An isoleucine on a strand of the target, small ribosomal subunit protein uS11 from Berkelbacteria bacterium, met the starting minibinder in two ways: its backbone paired with a binder strand, and a binder helix rested against it. All structures and effects on binding here were computed by a predictive model, not measured.

Target: MAPTSSKKTKKHIKLPKARVYIHTSFNNTIITITDLNGNAYGFASAGTCGYKGTRKATPYAATVTANAIIDKLKNFGTNEIEIYISGVGVGRDTALRAFANSGLTIAAIKDRTPIAFNGPRPKKPRRV

Starting binder: QYLFVERIRVGGRRYRLRVDNPSSSRELRRRIRRIVRRNSGDLAAFFVDIMELARSSGQRFVFRRLPQ

Backbone model:
């Protein structure tokens, strides 16, 4: 297929501060852009970047996915991001490195991996 | 329930690290300082190593950039 790069009409989207949700698993990397209220502005995954099967679980696929998000953020005029990262997988470190090296200011990083701190409340022991 | 707070300088930037219910505040501080020393001037390497510590220890880390 011949190159079909169509220049795209830009939108009036300005997002100077954004949140970036990085979800890594053993099978995939998915990264979502939101505003500070959590409204979605875009996403990318290893699959949307053209990877299939086990190749989605590679560090390279995670790098391409992260760079796709960085490009979107720069197109939105983003200066500053808050990173929310969760999950385990080979792409976790690679995605973090890509964002840290992107030139975007990282205002915060939060690990959203589930923990048991406030989940179990033993005030209801039902032992007989 | 305990709260751990540490101020960290890396890559010419300052951060406030918060960890809720750390397993050992002294051990956590020791490992954080080692990671800071190992990665001074390299913000990307610092975040990779420090978030690996969070993952391997099962502890939730929250970083916020400090002014200046």
């Amino acid at each position: 297929m011949a190159p079909t790069s169509s220049k795209k009409t830009k939108k009036h989207i300005k997002l100077p501060k954004a949140r970036v949700y990085i979800h890594t698993s053993f099978n995939n990397t998915i990264i979502t852009i939101t505003d500070l209220n959590g409204n979605a502005y875009g996403f990318a995954s290893a699959g949307t970047c053209g990877y299939k099967g086990t190749r989605k679980a590679t560090p390279y696929a995670a790098t391409v996915t992260a760079n796709a998000i960085i490009d979107k953020l720069k197109n939105f005029g983003t200066n500053e991001i808050e990173i929310y990262i969760s999950g385990v997988g080979v792409g976790r470190d690679t995605a973090l490195r890509a964002f840290a090296n992107s030139g975007l200011t990282i205002a915060a990083i939060k690990d959203r991996t589930p923990i048991a701190f406030n989940g179990p409340r033993p005030k209801k022991p039902r032992r007989v | 329930q305990y709260l751990f707070v540490e101020r960290i300088r890396v890559g010419g930037r300052r951060y406030r690290l918060r960890v809720d219910n750390p397993s050992s505040s002294r051990e956590l501080r020791r490992r954080i300082r080692r990671i800071v020393r190992r990665n001074s001037g390299d913000l990307a390497a610092f975040f990779v190593d420090i978030m690996e510590l969070a993952r391997s220890s099962g502890q939730r880390f929250v970083f916020r950039r400090l002014p200046q």

That isoleucine was target I109. The binder's third strand ran alongside it, while its second helix also covered target R92, D93, L96 and R97. Each mutant was made from the best binder so far, called the reference.

## Mutant 1: A44->W, R64->F

Binder A44, in the second helix, lay against target R97, and R64, in the third strand, formed a salt bridge with target E82 near K110. This variant's predicted grip was far looser than before. It had no reliable pose, possibly because of crowding by tryptophan or loss of the salt bridge.

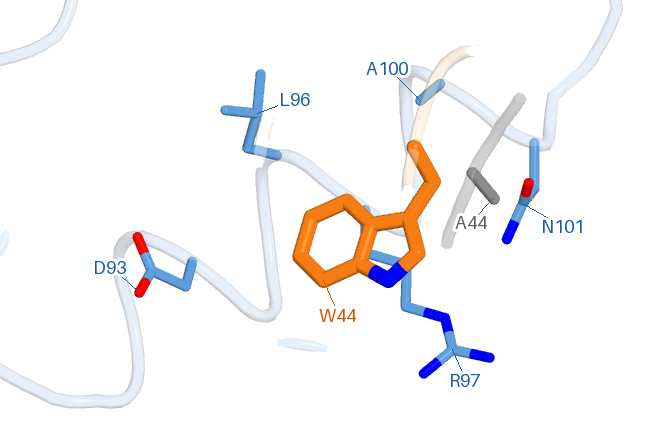
A44->W near target L96, R97 and A100, with the old side chain gray, the new one orange and target residues blue. Throughout, dashed lines are the polar contacts of just the one model drawn; only those that persist from model to model count as bonds in the text.

## Mutant 2: R55->E

Binder R55, in the second helix, touched target V88 and R92, despite sharing the latter's charge. With glutamate there, the binder was predicted to bind much less tightly, and its placement became uncertain. Arginine's long chain may have supplied packing that mattered more than the repulsion.

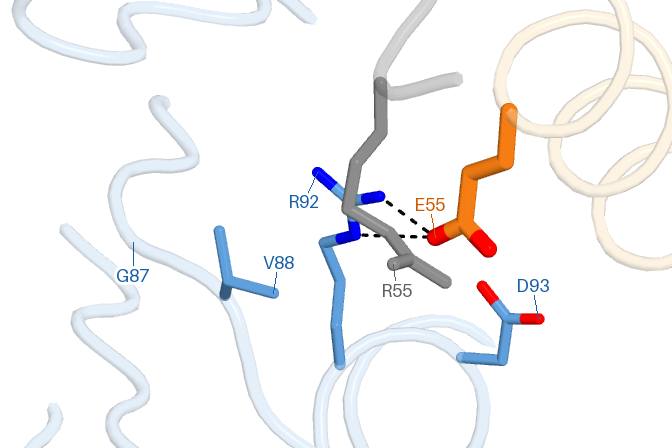
R55->E beside target V88, R92 and D93.

## Mutant 3: L28->V, M51->N

Binder L28, in the first helix, had no lasting target contact. M51, in the second, nestled against target L96, I109 and D111 and made a backbone hydrogen bond to R92. The computed effect was to weaken binding greatly, leaving no dependable pose. Polar asparagine probably suited that greasy patch poorly, though L28->V could have disturbed the fold.

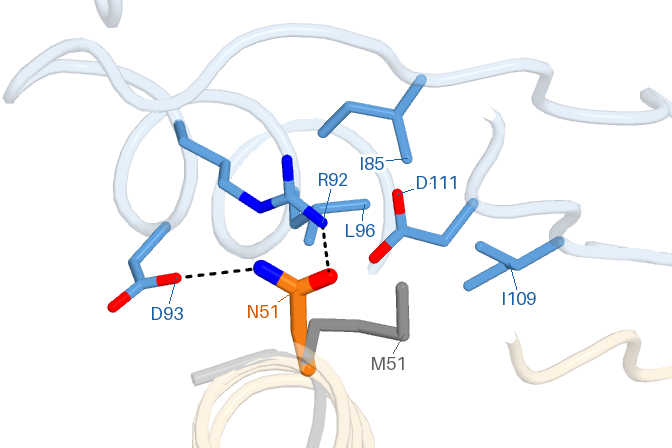
M51->N among target R92, L96, I109 and D111.

## Mutant 4: A44->R

This edit replaced only the binder alanine resting on target R97. The variant's modelled grip was far looser than the reference's, and no clear pose emerged. A long cation beside R97 plausibly brought both crowding and repulsion.

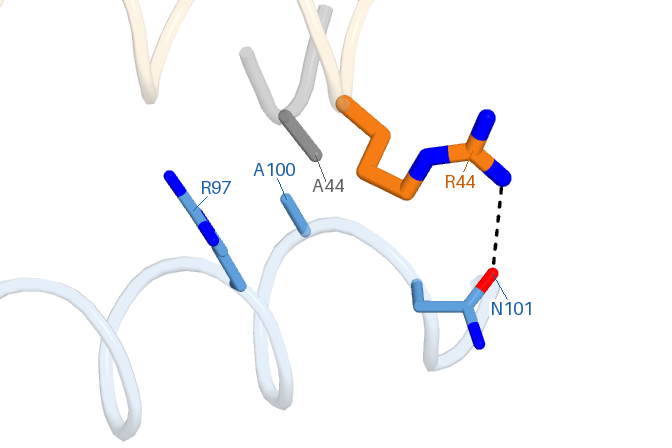
A44->R near target R97, A100 and N101.

## Mutant 5: R60->W, F63->Y

Binder loop residue R60 hydrogen-bonded to the backbone of target D111, and strand residue F63 paired backbones with target I109. With both edits, the binder appeared in the model to bind less tightly. It could not be placed reliably, and either larger aromatic might have fitted poorly.

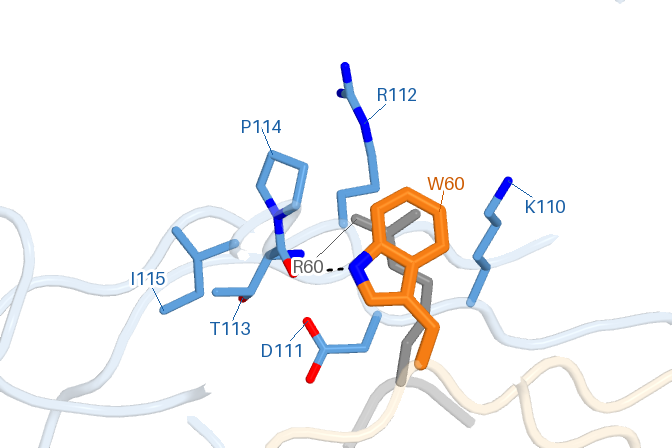
R60->W near target D111, R112, T113 and I115.

## Mutant 6: A44->W, R60->T

Binder A44 touched target R97, while R60 reached the backbone of target D111. The pair was predicted to weaken binding sharply and gave no trustworthy pose. Every mutant enlarging position 44 had fared badly, suggesting limited room, although threonine's share was unresolved.

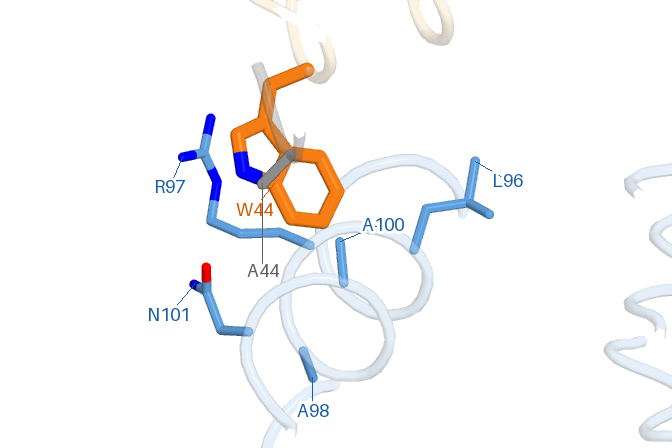
A44->W beside target R97, A98 and N101.

## Mutant 7: Q1->Y

Q1, at the binder's N-terminus, made no persistent target contact. The variant's predicted grip was about the same as before, and the edit was not kept. Tyrosine also stayed off the target. The salt bridge from binder R64 to target E82 disappeared, hinting that it was dispensable.

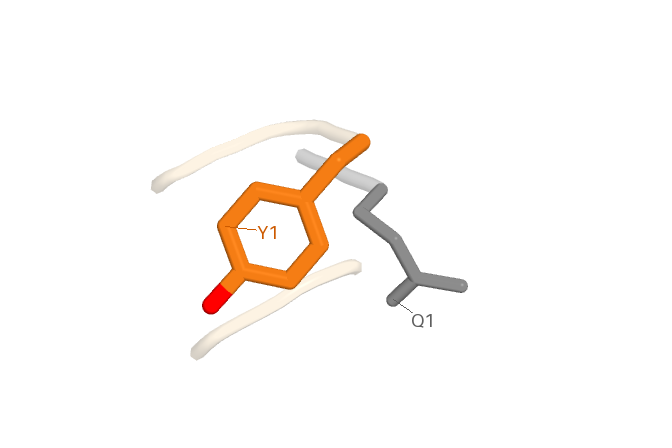
Q1->Y, with the old binder overlaid on the new pose and no target residue close enough to draw.

## Mutant 8: A54->H, R65->I

Binder A54, in the second helix, grazed target D111. R65, in the third strand, lay against target T105 and A107 and paired backbones with the latter. With these edits, the binder was expected to bind far less tightly. Its pose was unresolved; histidine may have crowded the interface, or isoleucine may have failed to replace arginine's packing.

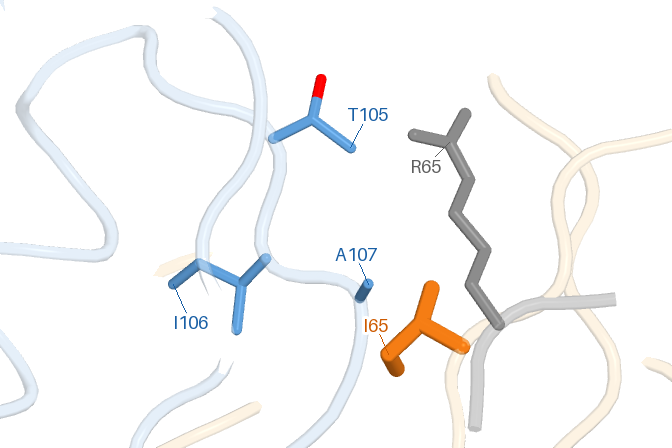
R65->I beside target T105, I106 and A107.

## Mutant 9: Q59->E, F63->I

Binder loop residue Q59 had no regular target partner, while F63 paired with target I109. The edits greatly strengthened predicted binding, and this mutant became the reference.

I63 kept the backbone pairing, and E59 brushed target D111. Binder Y15 and R60 lost their hydrogen bonds to the target backbone, and R60 came near the like charge of target R112. These contacts did not explain the gain. Strand-favoring isoleucine may have fitted better, but neither edit was tested alone.

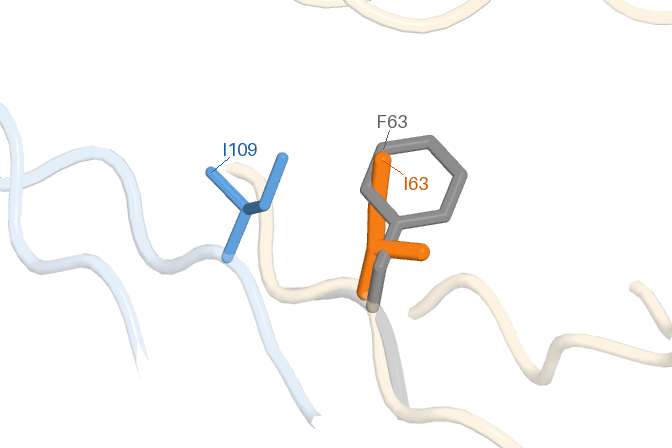
F63->I next to target I109.

## Mutant 10: R60->S

Binder R60 now sat near target R112. With serine, the binder appeared in the model to bind about as tightly, so the reference kept arginine. S60 only skimmed target D111, suggesting that a long, positive side chain was not essential here.

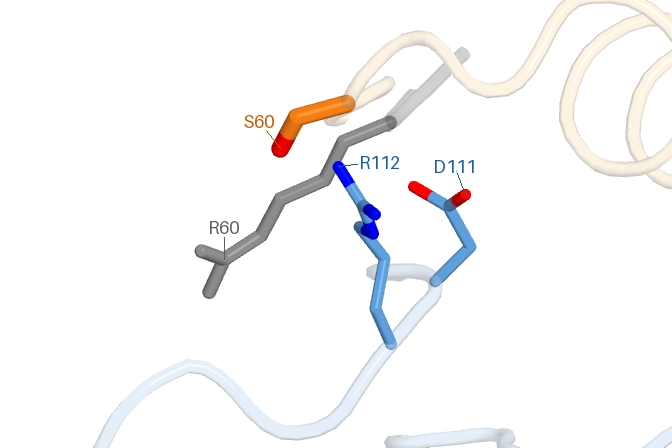
R60->S near target D111 and R112.

## Mutant 11: S23->R, F61->I

Both positions lay in binder loops: S23 had no stable target contact, and F61 shared a backbone hydrogen bond with target D111. The computed effect was stronger binding, and both edits were carried forward.

R23 grazed target R126, while I61 traded the hydrogen bond for light contact with target I109, K110 and D111. Binder F47, V48 and I63 gained packing against target A100, L96 and I109, respectively. Binder M51 drew away from target D111, as did binder R60 from target R112. Closer hydrophobic seating may explain the gain, which could not be assigned to either edit.

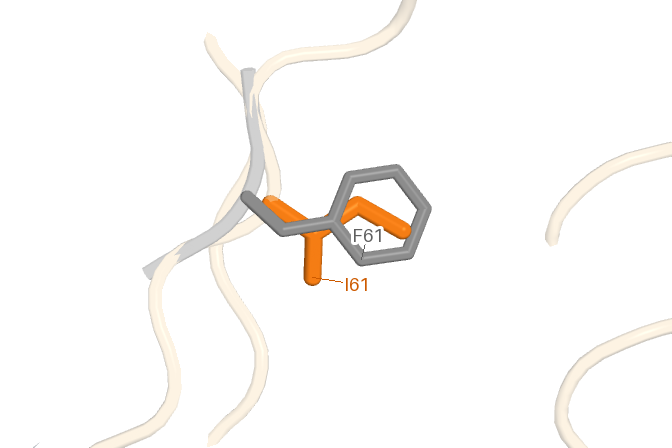
F61->I, with the old binder superposed on the new pose and no target residue within drawing range.

## Mutant 12: N21->V, R64->I

Binder loop residue N21 lacked a consistent target contact, and R64 lay near target K110. This variant's predicted grip was much looser than before. V21 stayed off the target, and I64 lightly touched target A107 and A108. The contacts offered little explanation, though a hydrophobic residue may have suited either location poorly.

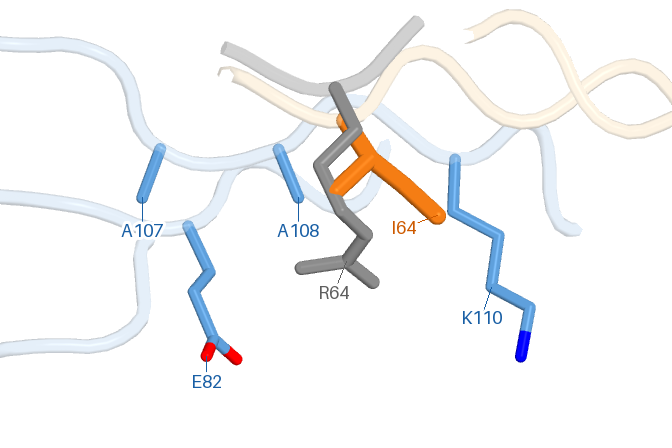
R64->I among target E82, A107, A108 and K110.

## Mutant 13: F47->V, G58->F

Binder F47, in the second helix, covered target L96, A100, I106 and I109, while loop residue G58 brushed target I115. With both edits, the binder was predicted to bind far less tightly.

V47 no longer reached target A100 or I106, and F58 still only brushed target I115. Binder V48 and I63 also lost their packing against target L96 and I109. Valine probably underfilled the hydrophobic patch, although replacing glycine could also have strained the loop.

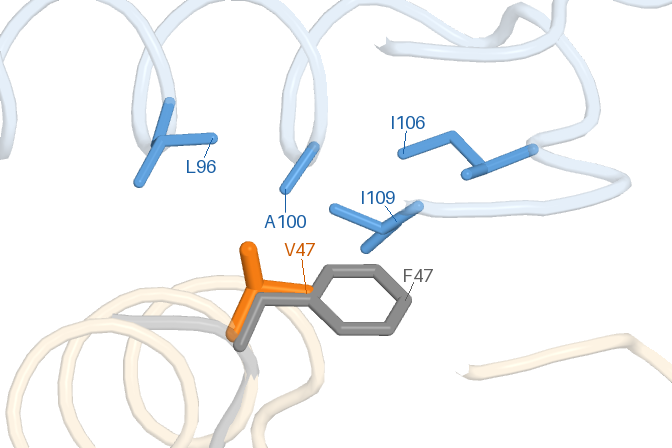
F47->V facing target L96, A100, I106 and I109.

## Mutant 14: P22->E

Binder loop residue P22 made glancing contact with target R126. The edit weakened predicted binding. E22 found no lasting partner, and binder F47 slipped off target L96, although binder M51 gained packing against target I85 and D111, and binder R55 a backbone hydrogen bond to D111. Proline's rigidity may have helped position the binder indirectly.

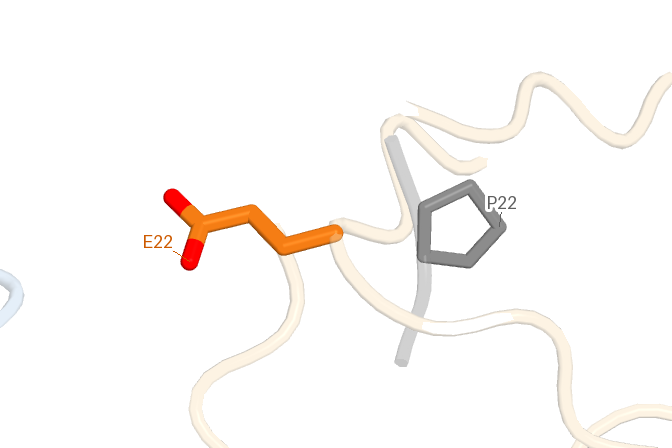
P22->E, with the old binder laid over the new pose and no target residue near enough to show.

## Mutant 15: R64->E, R65->P

Binder R64 neighbored target K110, and R65 touched target T105 and paired backbones with A107. The variant's computed grip was far looser, with no credible pose. Proline lacks an amide hydrogen and may have broken the strand pairing, masking whatever glutamate did.

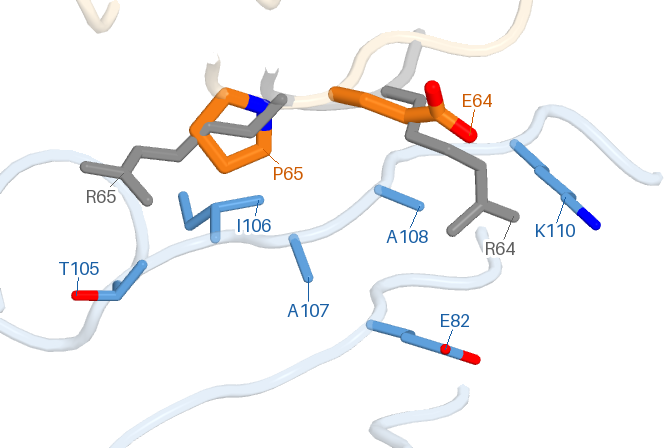
R64->E and R65->P near target E82, T105, A107 and K110.

## Mutant 16: A54->G

Binder A54 just reached target D111. With glycine, the binder was predicted to bind more tightly, making it the reference. G54 had no sustained target contact, and binder M51 lost its backbone hydrogen bond to target R92. Removing the methyl group may have let the helix settle, but the contacts did not establish why.

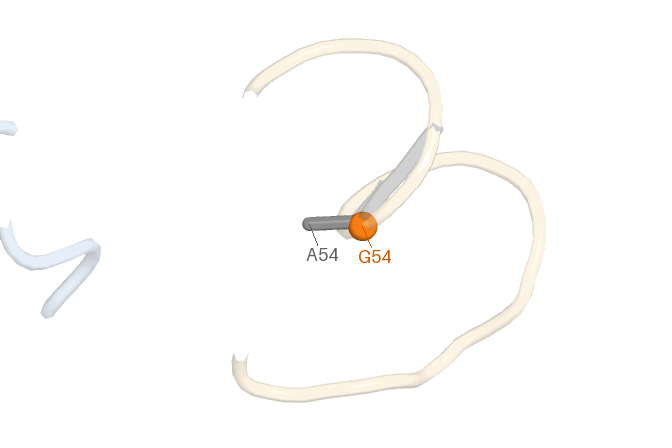
A54->G, with the old binder aligned to the new pose and no target residue close enough to draw.

## What the target wants

The best design carried S23->R, A54->G, Q59->E, F61->I and F63->I. Its interface was confidently modelled, and its predicted binding was far stronger than the starting binder's.

Final binder: QYLFVERIRVGGRRYRLRVDNPRSSRELRRRIRRIVRRNSGDLAAFFVDIMELGRSSGERIVIRRLPQ

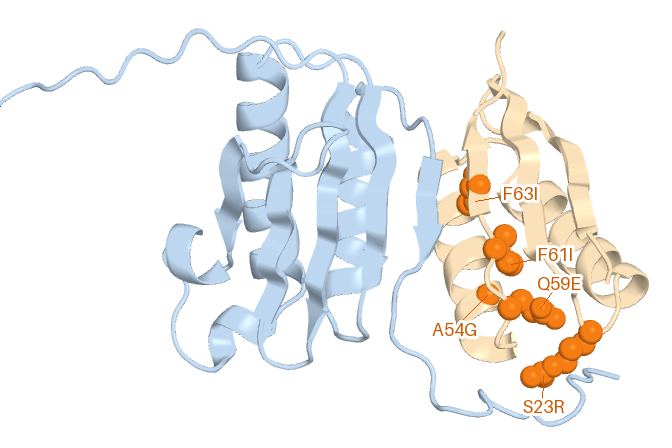
The final complex, with the target pale blue, the binder pale orange and side chains that differ from the start as orange spheres.

The predictions favored a hydrophobic helix face over target L96, A100, I106 and I109, built from a large aromatic at binder 47, valine at 48 and methionine at 51. They also favored small residues at binder 44 and 54, arginine over glutamate at 55, and proline over glutamate at 22.

Alongside the helix, the favored binder strand paired I63 with target I109 and R65 with target A107, with V62 against target K110. In the final model, binder R23 rested on target P122, and binder R60 bonded to the backbones of target D111 and T113, though serine had earlier been tolerated at 60.

The predictions argued against bulk at binder 44 and against reversing a charge merely because a like charge lay nearby. Less certainly, since these edits came in pairs, they disfavored a smaller residue at 47, a polar one at 51, bulk at 54, and replacing the arginines at 64 and 65.